# Reading a nanobody interface with Iridovirus protein 242L

The target is putative GIY-YIG domain-containing protein 242L from Iridovirus.

Target sequence, possibly one domain of the protein: MEEKNGWNIYMVTMKNGNIYTGISNNVLKRFDTHCNGKGAKCLRGKGPLKLSWFSKANYSHGEAASLEYTIKKQTKKVKLQIIKLNVLDVKTFLNGKMK

Starting nanobody, numbered sequentially along the chain: QVQLVETGGGLVQAGGSLRLSCAASGRISSYFNMAWFRQAPGTEREFVALIDTDGITRYADSVKGRFVISRDNDKNMAYLQMNSLKSEDTAIYYCGALLALPAGGIIDESRVAYWGQGTQVTVSS

The predicted pose of the binder on its target:
Amino acid sequence: MEEKNGWNIYMVTMKNGNIYTGISNNVLKRFDTHCNGKGAKCLRGKGPLKLSWFSKANYSHGEAASLEYTIKKQTKKVKLQIIKLNVLDVKTFLNGKMK
Amino acid sequence: QVQLVETGGGLVQAGGSLRLSCAASGRISSYFNMAWFRQAPGTEREFVALIDTDGITRYADSVKGRFVISRDNDKNMAYLQMNSLKSEDTAIYYCGALLALPAGGIIDESRVAYWGQGTQVTVSS
């Protein structure tokens, strides 16, 4: 049984359709913080915000940070694919794209 | 950690009406789309109705014109008004909290982040 992996990657869609990628060990609490204007500065004034996706797979903090960096470099089209497909584990998804 | 509790199920005669309620624990439930699914014995759980965070609704073809979904975010409630009930509406009805979808997204049970325990609806002739 794997433990110590408590981090998830998530996506927030802004009113203008732009997509924010983040990581958290408590996605719902972090999302609520964004909605109250106390989270990421780039999300302030961009509401209404929608929680569009989060990974069902858990990661260590370091692994989540590495995946976050990789995902932030992807196009909006790729981010929309993650949302539409409800990707469970982004490592698997990214490996498939990099074949 | 969203908890969902359905109420309002029961036995009703064909042609009758029933209103289901879904109480969500915690104020952050207003950030989710709310949906109803149902499952008859021996079948897969199927989509019934969804109301998104903007109040836009979607319905399965089998219930259009008969069922009305609504929500009250101040009370953390979602509702399903079921009218003109038929025997084929007999099922366990589940409330679900779903993440937002891009336009044109498919709604199925894989999109549900949190489920309720279900409430039985039985339609007798």
């Amino acid at each position: 049984m794997e433990e110590k992996n408590g981090w998830n990657i998530y996506m927030v869609t802004m009113k203008n359709g732009n997509i924010y990628t983040g990581i958290s060990n408590n996605v719902l609490k972090r999302f609520d913080t964004h909605c109250n204007g106390k989270g990421a500065k780039c999300l302030r004034g961009k509401g209404p915000l929608k929680l569009s996706w989060f990974s069902k797979a858990n990661y260590s903090h370091g692994e989540a940070a590495s995946l976050e960096y990789t995902i932030k470099k992807q196009t909006k089209k790729v981010k929309l694919q993650i949302i539409k497909l409800n990707v469970l584990d982004v490592k698997t998804f990214l490996n498939g794209k990099m074949k | 950690q969203v908890q969902l509790v359905e109420t309002g199920g029961g036995l009703v005669q064909a042609g009758g009406s029933l209103r289901l309620s879904c109480a969500a624990s915690g104020r952050i439930s207003s950030y989710f789309n709310m949906a109803w699914f149902r499952q008859a014995p021996g079948t897969e759980r199927e989509f019934v109705a969804l109301i998104d965070t903007d109040g836009i609704t979607r319905y399965a073809d089998s219930v259009k014109g008969r069922f009305v979904i609504s929500r009250d975010n101040d009370k953390n409630m979602a509702y399903l008004q079921m009218n003109s009930l038929k025997s084929e509406d007999t099922a366990i009805y589940y409330c679900g909290a779903l993440l937002a979808l891009p336009a044109g997204g498919i709604i199925d049970e894989s999109r549900v982040a949190y489920w309720g325990q279900g409430t039985q609806v039985t339609v007798s002739s």

All structures and binding outcomes here are computational estimates, and none has been measured.

## CDR3 along the target strand

We begin with T53L in the binder's CDR2 and A100P and P102L in CDR3. Thr53 grazes target Lys50, Ala100 rests on that lysine and makes a main-chain hydrogen bond with target Leu51, and Pro102 lies against Ile83 and Lys84 of a target helix. The prediction is an improvement on the start, and this variant becomes the incumbent, the design we build on. Leu53 has no stable partner, Pro100 keeps Lys50 but loses the hydrogen bond, and Leu102 moves to target Asn86. Binder Leu101 gains target Ser52 and Ile83, which may outweigh losses that include the salt bridge from binder Asp54 to Lys50.

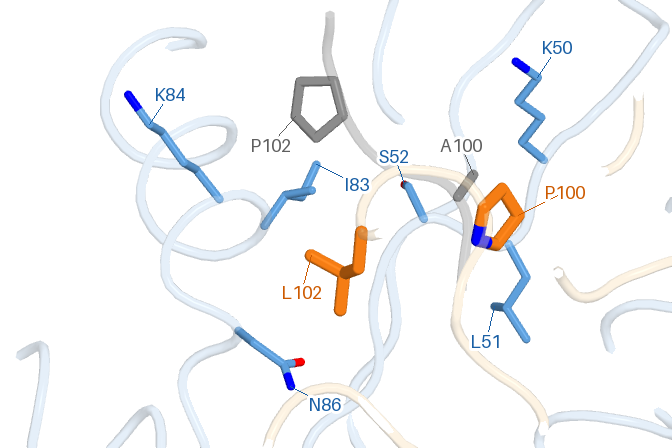
A100P and P102L near target Lys50, Leu51, Ile83, Lys84 and Asn86, with old side chains gray, new ones orange and target residues blue. Dashes in these pictures mark polar contacts in a single prediction; the text goes by what most predictions agree on, which may be fewer bonds.

Next come L99V and V112F in CDR3. Leu99 lies across target strand residues Leu51, Trp53 and Phe54, and the Val112 backbone hydrogen-bonds to target Lys56. Owing to this pair, the modelled complex weakens greatly. Phe112 keeps the bond, but Val99 reaches only target Ser52 and Phe54, and binder Leu101, Leu102 and Tyr114 all shed contacts. A short, branched side chain probably covers the strand poorly, though Phe112 may share the blame.

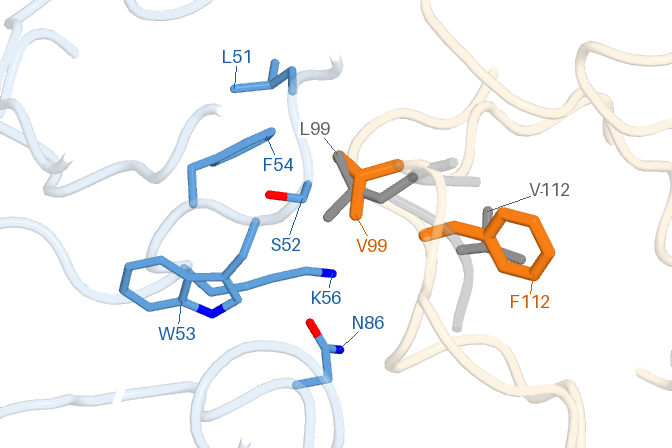
L99V and V112F beside target Leu51 through Phe54 and Lys56.

L99F changes the same strand-facing leucine, while D108S alters a CDR3 aspartate with no lasting target contact. Relative to the incumbent, the pair is predicted to be neutral for binding and is not kept. Phe99 covers target Ser52, Trp53 and Phe54 but gives up Leu51, and Ser108 stays free. Gains and losses along the loop seem to cancel.

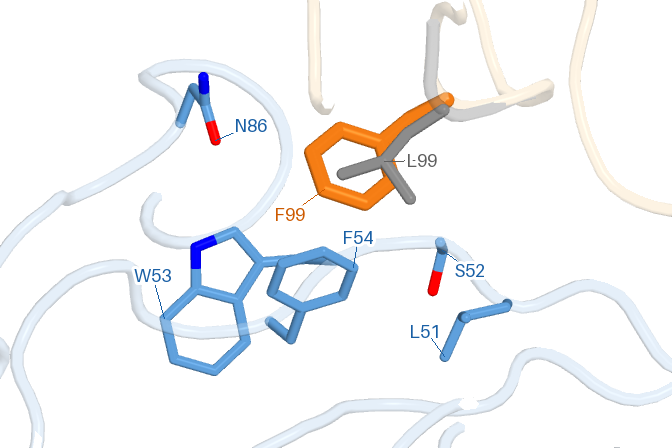
L99F against target Leu51, Ser52, Trp53 and Phe54.

L99F now comes with A113V, at a CDR3 alanine that, like Leu99, touches target Phe54. The computed result is an improvement, giving a new incumbent. Phe99 sits as in the previous variant, while Val113 meets Phe54 and bonds through its backbone to target Lys56. Binder Arg111 gains a hydrogen bond to the target Lys84 backbone. Since Phe99 brought no gain alongside Ser108, I suspect the benefit comes from two larger hydrophobic side chains meeting Phe54 together.

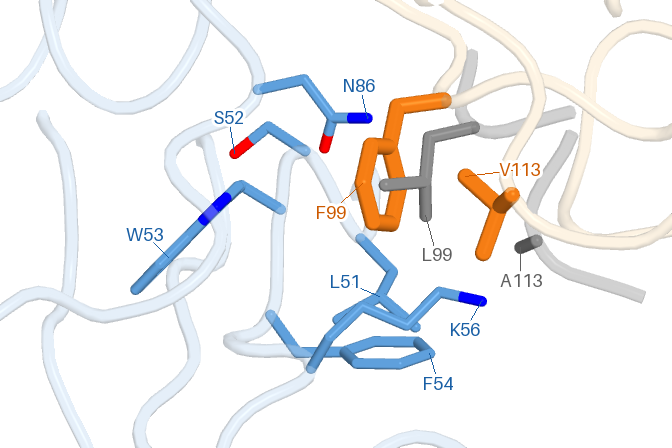
L99F and A113V around target Trp53, Phe54 and Lys56.

In L101F, R111Y and V113Y, three CDR3 residues turn aromatic. Leu101 touches target Thr13 and Ser52, Arg111 bonds to target Lys84, and Val113 engages target Phe54 and Lys56. With these replacements, the predicted complex weakens sharply. The binder shifts, putting Phe101 on target Asn86 and Tyr111 on target Asn86 and Leu88, while Tyr113 engages Phe54, Lys56 and Asn86. Binder Pro100 leaves target Lys50. The rings find partners, but apparently at the cost of the original seating.

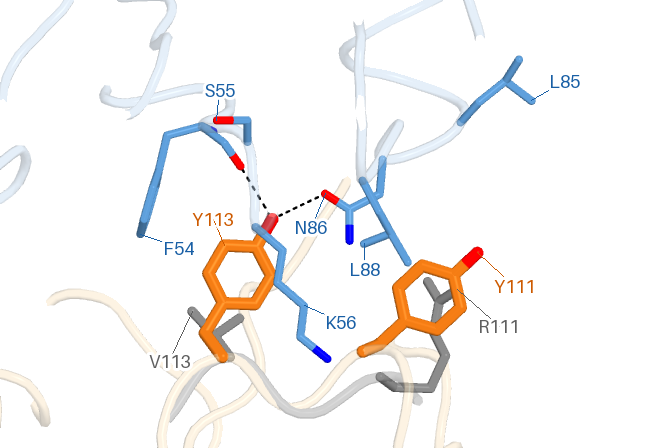
V113Y and R111Y near target Phe54, Lys56, Asn86 and Leu88, with the old binder laid onto the new pose.

## The rim and the center of the interface

I28V, T57L and G105M place one replacement in each CDR. Ile28 only brushes target Leu28, and Thr57 and Gly105 have no consistent partners. The set is predicted to benefit binding and becomes the incumbent. Val28 and Leu57 behave like their predecessors, but Met105 reaches target Lys84. Binder Leu102 also gains Lys84, and binder Phe32 gains target Phe54. Methionine lying along the lysine's aliphatic stem is a plausible explanation, although no variant isolates it.

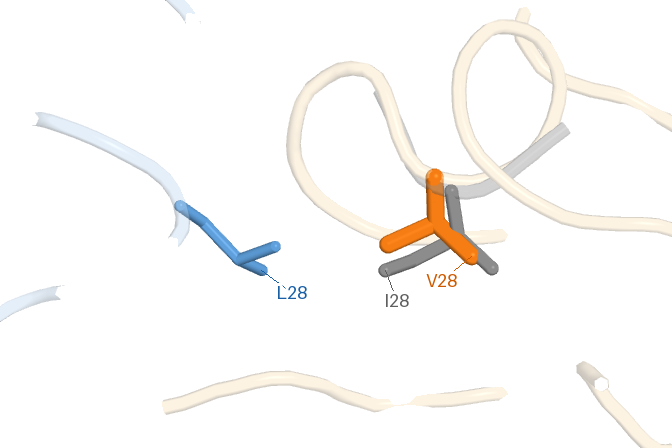
I28V next to target Leu28.

L98A, D108S and S110N all fall in CDR3, and of the old residues only Ser110 engages the target, through a backbone hydrogen bond to Asn86. The prediction shows no real change from the incumbent, which stays. Ala98 and Ser108 remain unengaged, and Asn110 keeps the bond, presumably because it needs no particular side chain. Binder Arg111 loses its bond to target Lys84 at no evident cost.

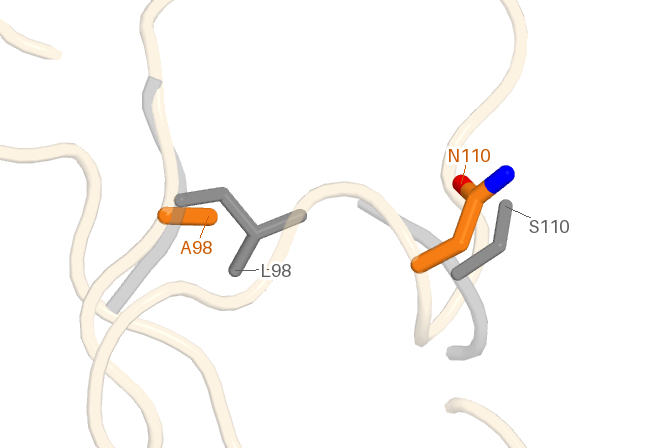
S110N and L98A, with no target residue close enough to draw.

F99L, P100A and V113A restore three starting residues. In the incumbent, Phe99 spans target Ser52, Trp53, Phe54 and Asn86, Pro100 covers target Lys50 and Leu51, and Val113 touches Phe54. Owing to the reversions, the modelled complex weakens greatly. Leu99 still lines the strand, Ala100 regains its main-chain bond with Leu51, and Ala113 keeps Phe54 and bonds to target Lys56. However, binder Phe32 loses Phe54 and binder Leu102 loses target Lys84. The larger side chains and proline's rigidity may be worth more than the recovered bonds.

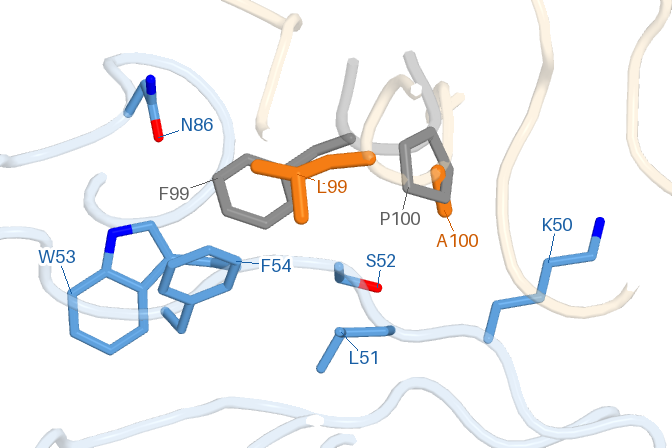
F99L and P100A along target Lys50 through Phe54.

## Around target Asp32, Lys50 and Phe54

Consider R27M, L53H and P100M. Arg27 in CDR1 forms a salt bridge with target Asp32, while Leu53 and Pro100 both lean on target Lys50. The computed outcome is a large regression. Met27 merely skims target Leu28, His53 keeps Lys50, and Met100 keeps it too but trades target Leu51 for Thr13. Losing the charge pair and loosening CDR3 could both contribute.

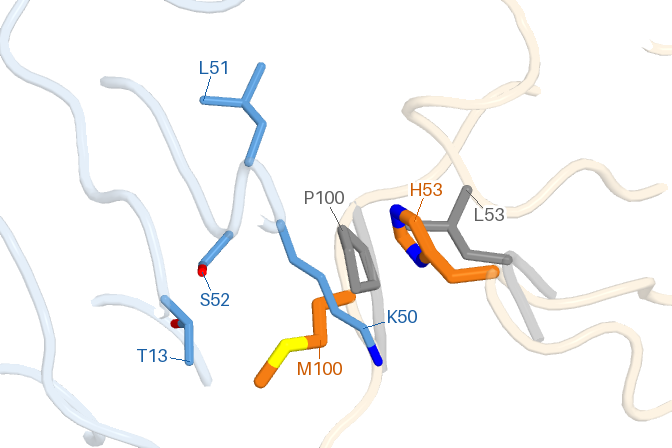
P100M and L53H near target Thr13, Lys50 and Leu51.

D54E, V113M and Y114N alter the CDR2 aspartate now paired with target Lys50, the valine on target Phe54, and a CDR3 tyrosine that grazes target Leu28 and Phe54. With all three, the predicted complex is far weaker. Glu54 keeps the salt bridge and Met113 keeps Phe54, but Asn114 falls out of contact. Binder Leu53 also loses Lys50, and Pro100 loses target Leu51. The longer side chains may disturb the fit, or the tyrosine may matter more than its light contact suggests.

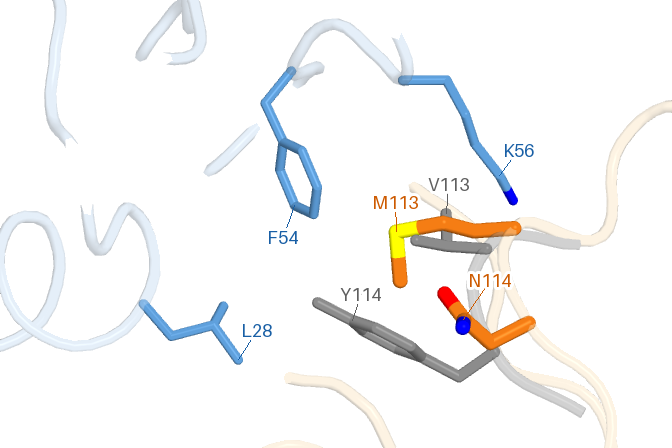
V113M and Y114N beside target Leu28, Phe54 and Lys56.

## The CDR3 stretch near target Asn86

D108S and S110N return on their own, replacing the unengaged aspartate and the serine whose backbone bonds to target Asn86. They are expected to be neutral for binding and are not adopted. Ser108 finds no partner and Asn110 preserves the bond, suggesting that neither side chain does much at the interface.

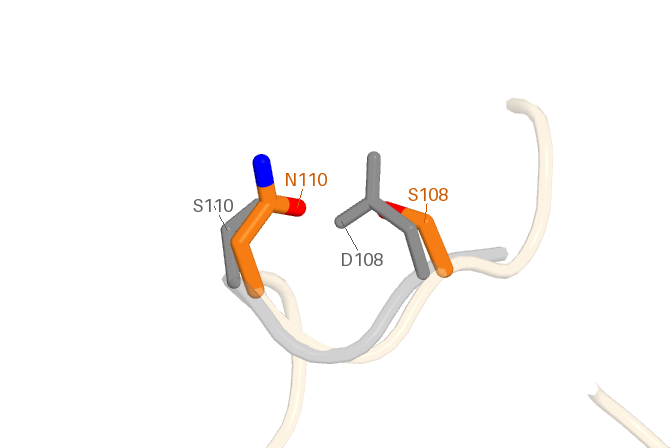
S110N and D108S, with no target residue within drawing range.

I106P, at a CDR3 isoleucine with no persistent target contact, is then paired with S110N at the serine bonded to target Asn86. The prediction is level with the incumbent, which remains. Pro106 stays off the target and the backbone bond survives, so this part of the loop seems able to accommodate proline.

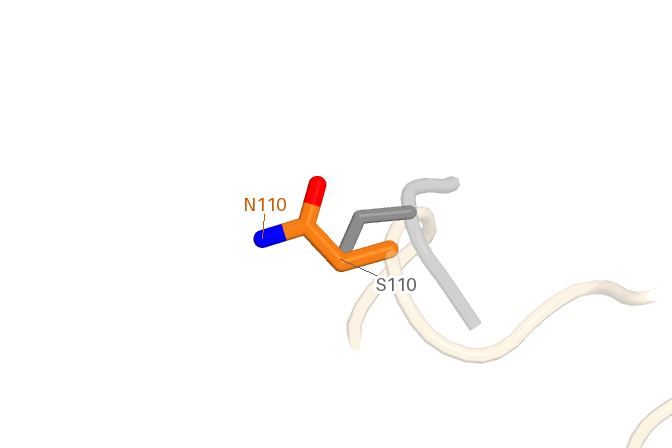
S110N in close-up, without any target residue near enough to show.

## CDR1 on the target helix, CDR3 on the strand

R27K and Y114L change the arginine paired with target Asp32 and the tyrosine skimming target Leu28 and Phe54. Owing to these replacements, the modelled complex weakens. Lys27 maintains the salt bridge, whereas Leu114 makes no stable contact. That points toward the missing aromatic ring, though lysine may also be an imperfect substitute for arginine.

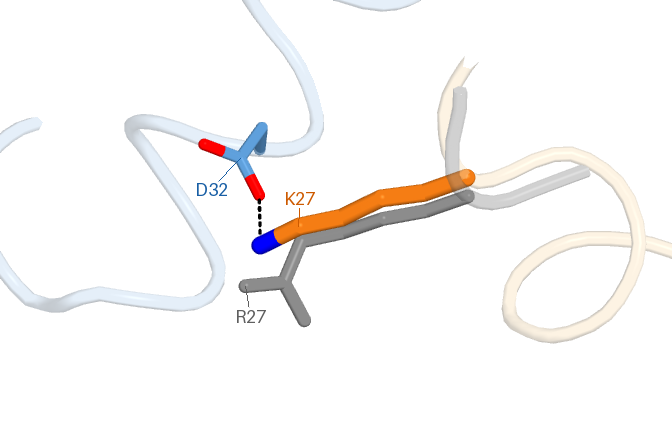
R27K opposite target Asp32.

R27Q, F99I and L102M involve that same salt bridge, the phenylalanine on the target strand, and the leucine against target Ile83 and Lys84. Together they are predicted to be strongly detrimental to binding. Gln27 hardly reaches target Asp32, Ile99 retains target Ser52 and Trp53 but loses Phe54 and Asn86, and Met102 moves to target Leu80 and Ile83. As with valine, a beta-branched residue at 99 covers less of the strand, which probably compounds the lost charge pair.

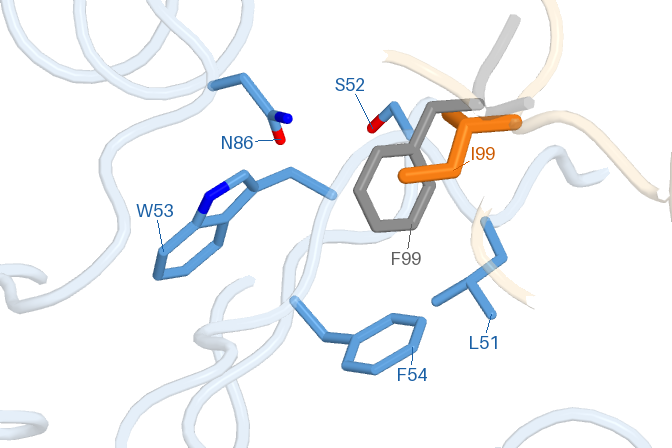
F99I against target Ser52, Trp53, Phe54 and Asn86.

N33D replaces a CDR1 asparagine that has no regular target partner, again with S110N at the serine bonded to target Asn86. The computed result is essentially unchanged, so the incumbent stands. Asp33 remains unengaged and Asn110 holds the bond. Binder Pro100 loses target Leu51, so that contact alone appears dispensable.

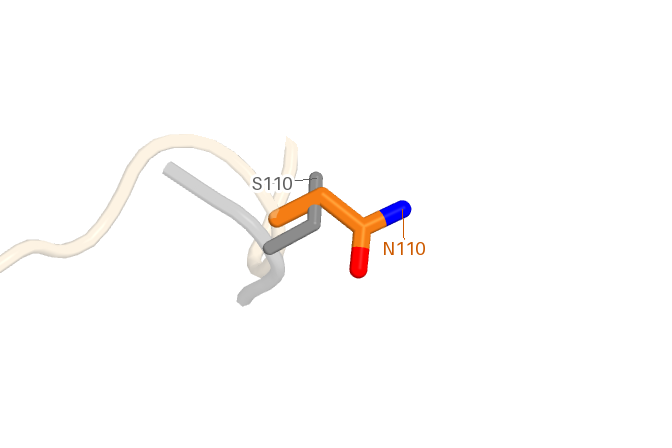
S110N, with the target too distant to be drawn.

P100F, V112I and Y114R take up the proline on target Lys50 and Leu51, a valine brushing target Lys56, and the tyrosine near target Leu28 and Phe54. With this set, the predicted complex weakens greatly. Phe100 touches only Lys50, Ile112 remains marginal, and Arg114 finds no partner. Such modest contact changes do not explain so large a drop, although losing proline's restraint and the tyrosine ring could matter.

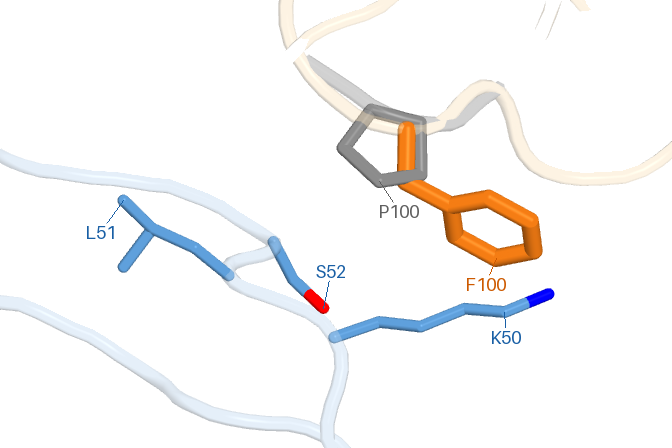
P100F beside target Lys50, Leu51 and Ser52.

Y31F and F99W each exchange one aromatic residue for another. Tyr31 in CDR1 lies against Phe31 and Asp32 of the target helix and hydrogen-bonds to the aspartate, while Phe99 covers the strand. The pair is expected to be very detrimental to binding. The binder's new Phe31 keeps both neighbors but lacks the hydroxyl for that bond. Trp99 stays on the strand and bonds to target Asn86, yet binder Phe32 loses target Phe54. The missing hydroxyl, crowding by the indole, or both could be responsible.

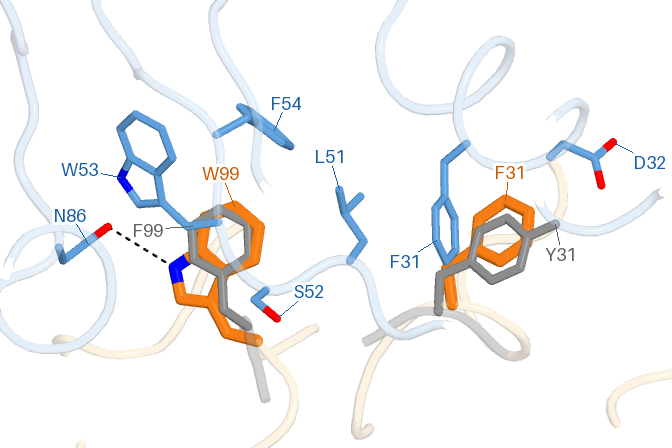
F99W and Y31F with target Phe31, Asp32, Trp53, Phe54 and Asn86.

Y31R, F32V and R111N replace that helix-facing tyrosine, the neighboring phenylalanine that bridges target Leu28 and Phe54, and the arginine bonded to the target Lys84 backbone. The prediction is a large regression. The binder cannot be placed reliably, so there are no new contacts to read. My guess is that removing both CDR1 rings takes away an anchor.

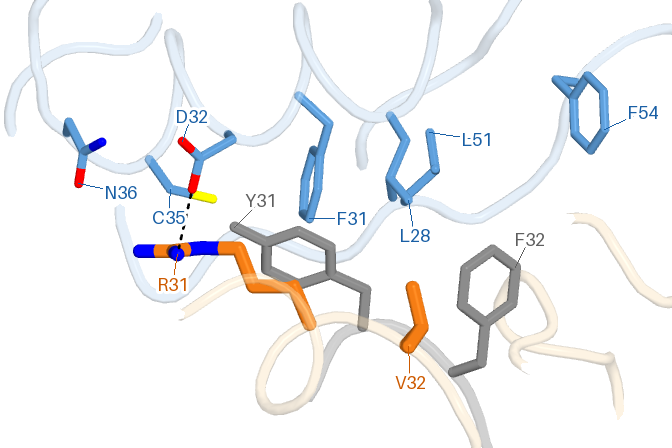
Y31R and F32V with target Leu28, Phe31, Asp32 and Phe54.

## The flanks of the target strand

L53T, S110I and V113A change the residues that meet target Lys50, Asn86 and Phe54, respectively. The modelled complex holds about as well as before, and the variant is not kept. Thr53 only grazes Lys50, Ile110 retains the backbone bond, and Ala113 exchanges Phe54 for a backbone bond to target Lys56. Binder Tyr114 settles onto Phe54 and Met105 gains target Ile83, perhaps compensating. Neither Leu53 nor Val113 seems essential in this setting.

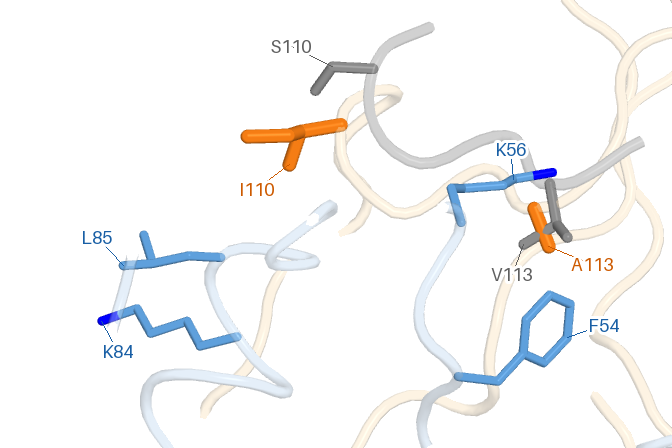
S110I and V113A near target Phe54, Lys56, Lys84 and Leu85.

## The whole interface

The best design overall carries I28V, T53L, T57L, L99F, A100P, P102L, G105M and A113V. It is predicted to bind far better than the start, and its interface is modelled with confidence.

Final sequence: QVQLVETGGGLVQAGGSLRLSCAASGRVSSYFNMAWFRQAPGTEREFVALIDLDGILRYADSVKGRFVISRDNDKNMAYLQMNSLKSEDTAIYYCGALFPLLAGMIIDESRVVYWGQGTQVTVSS

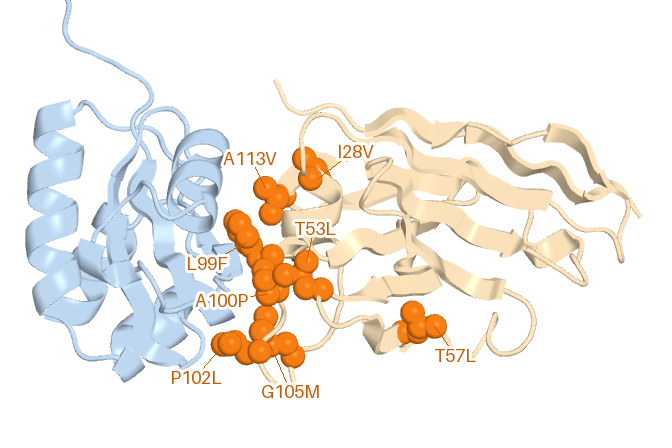
The final complex, with the target pale blue, the binder pale orange and side chains that differ from the start as orange spheres.

The predictions favor a binder that covers the target strand from Lys50 to Phe54 with well-fitted hydrophobic side chains, especially phenylalanine at 99 and proline at 100. On the adjacent target helix, they favor CDR1 with tyrosine at 31 and arginine at 27 engaging Asp32, and phenylalanine at 32 linking target Leu28 to Phe54. Binder Asp54 complements target Lys50, nonpolar residues at 102 and 105 cover target Ile83 and Lys84, and binder Tyr114 looks worth keeping despite its light contact.

Because the replacements came in groups, these preferences are inferences. The predictions disfavor variants with beta-branched residues or tryptophan at 99, anything tried in place of Pro100 or Tyr114, side chains larger than valine at 113, or loss of the polar bonds to target Asp32. They tolerate the changes tried at binder positions 33, 98, 106, 108 and 110, where the residue either stays off the target or holds it through the backbone.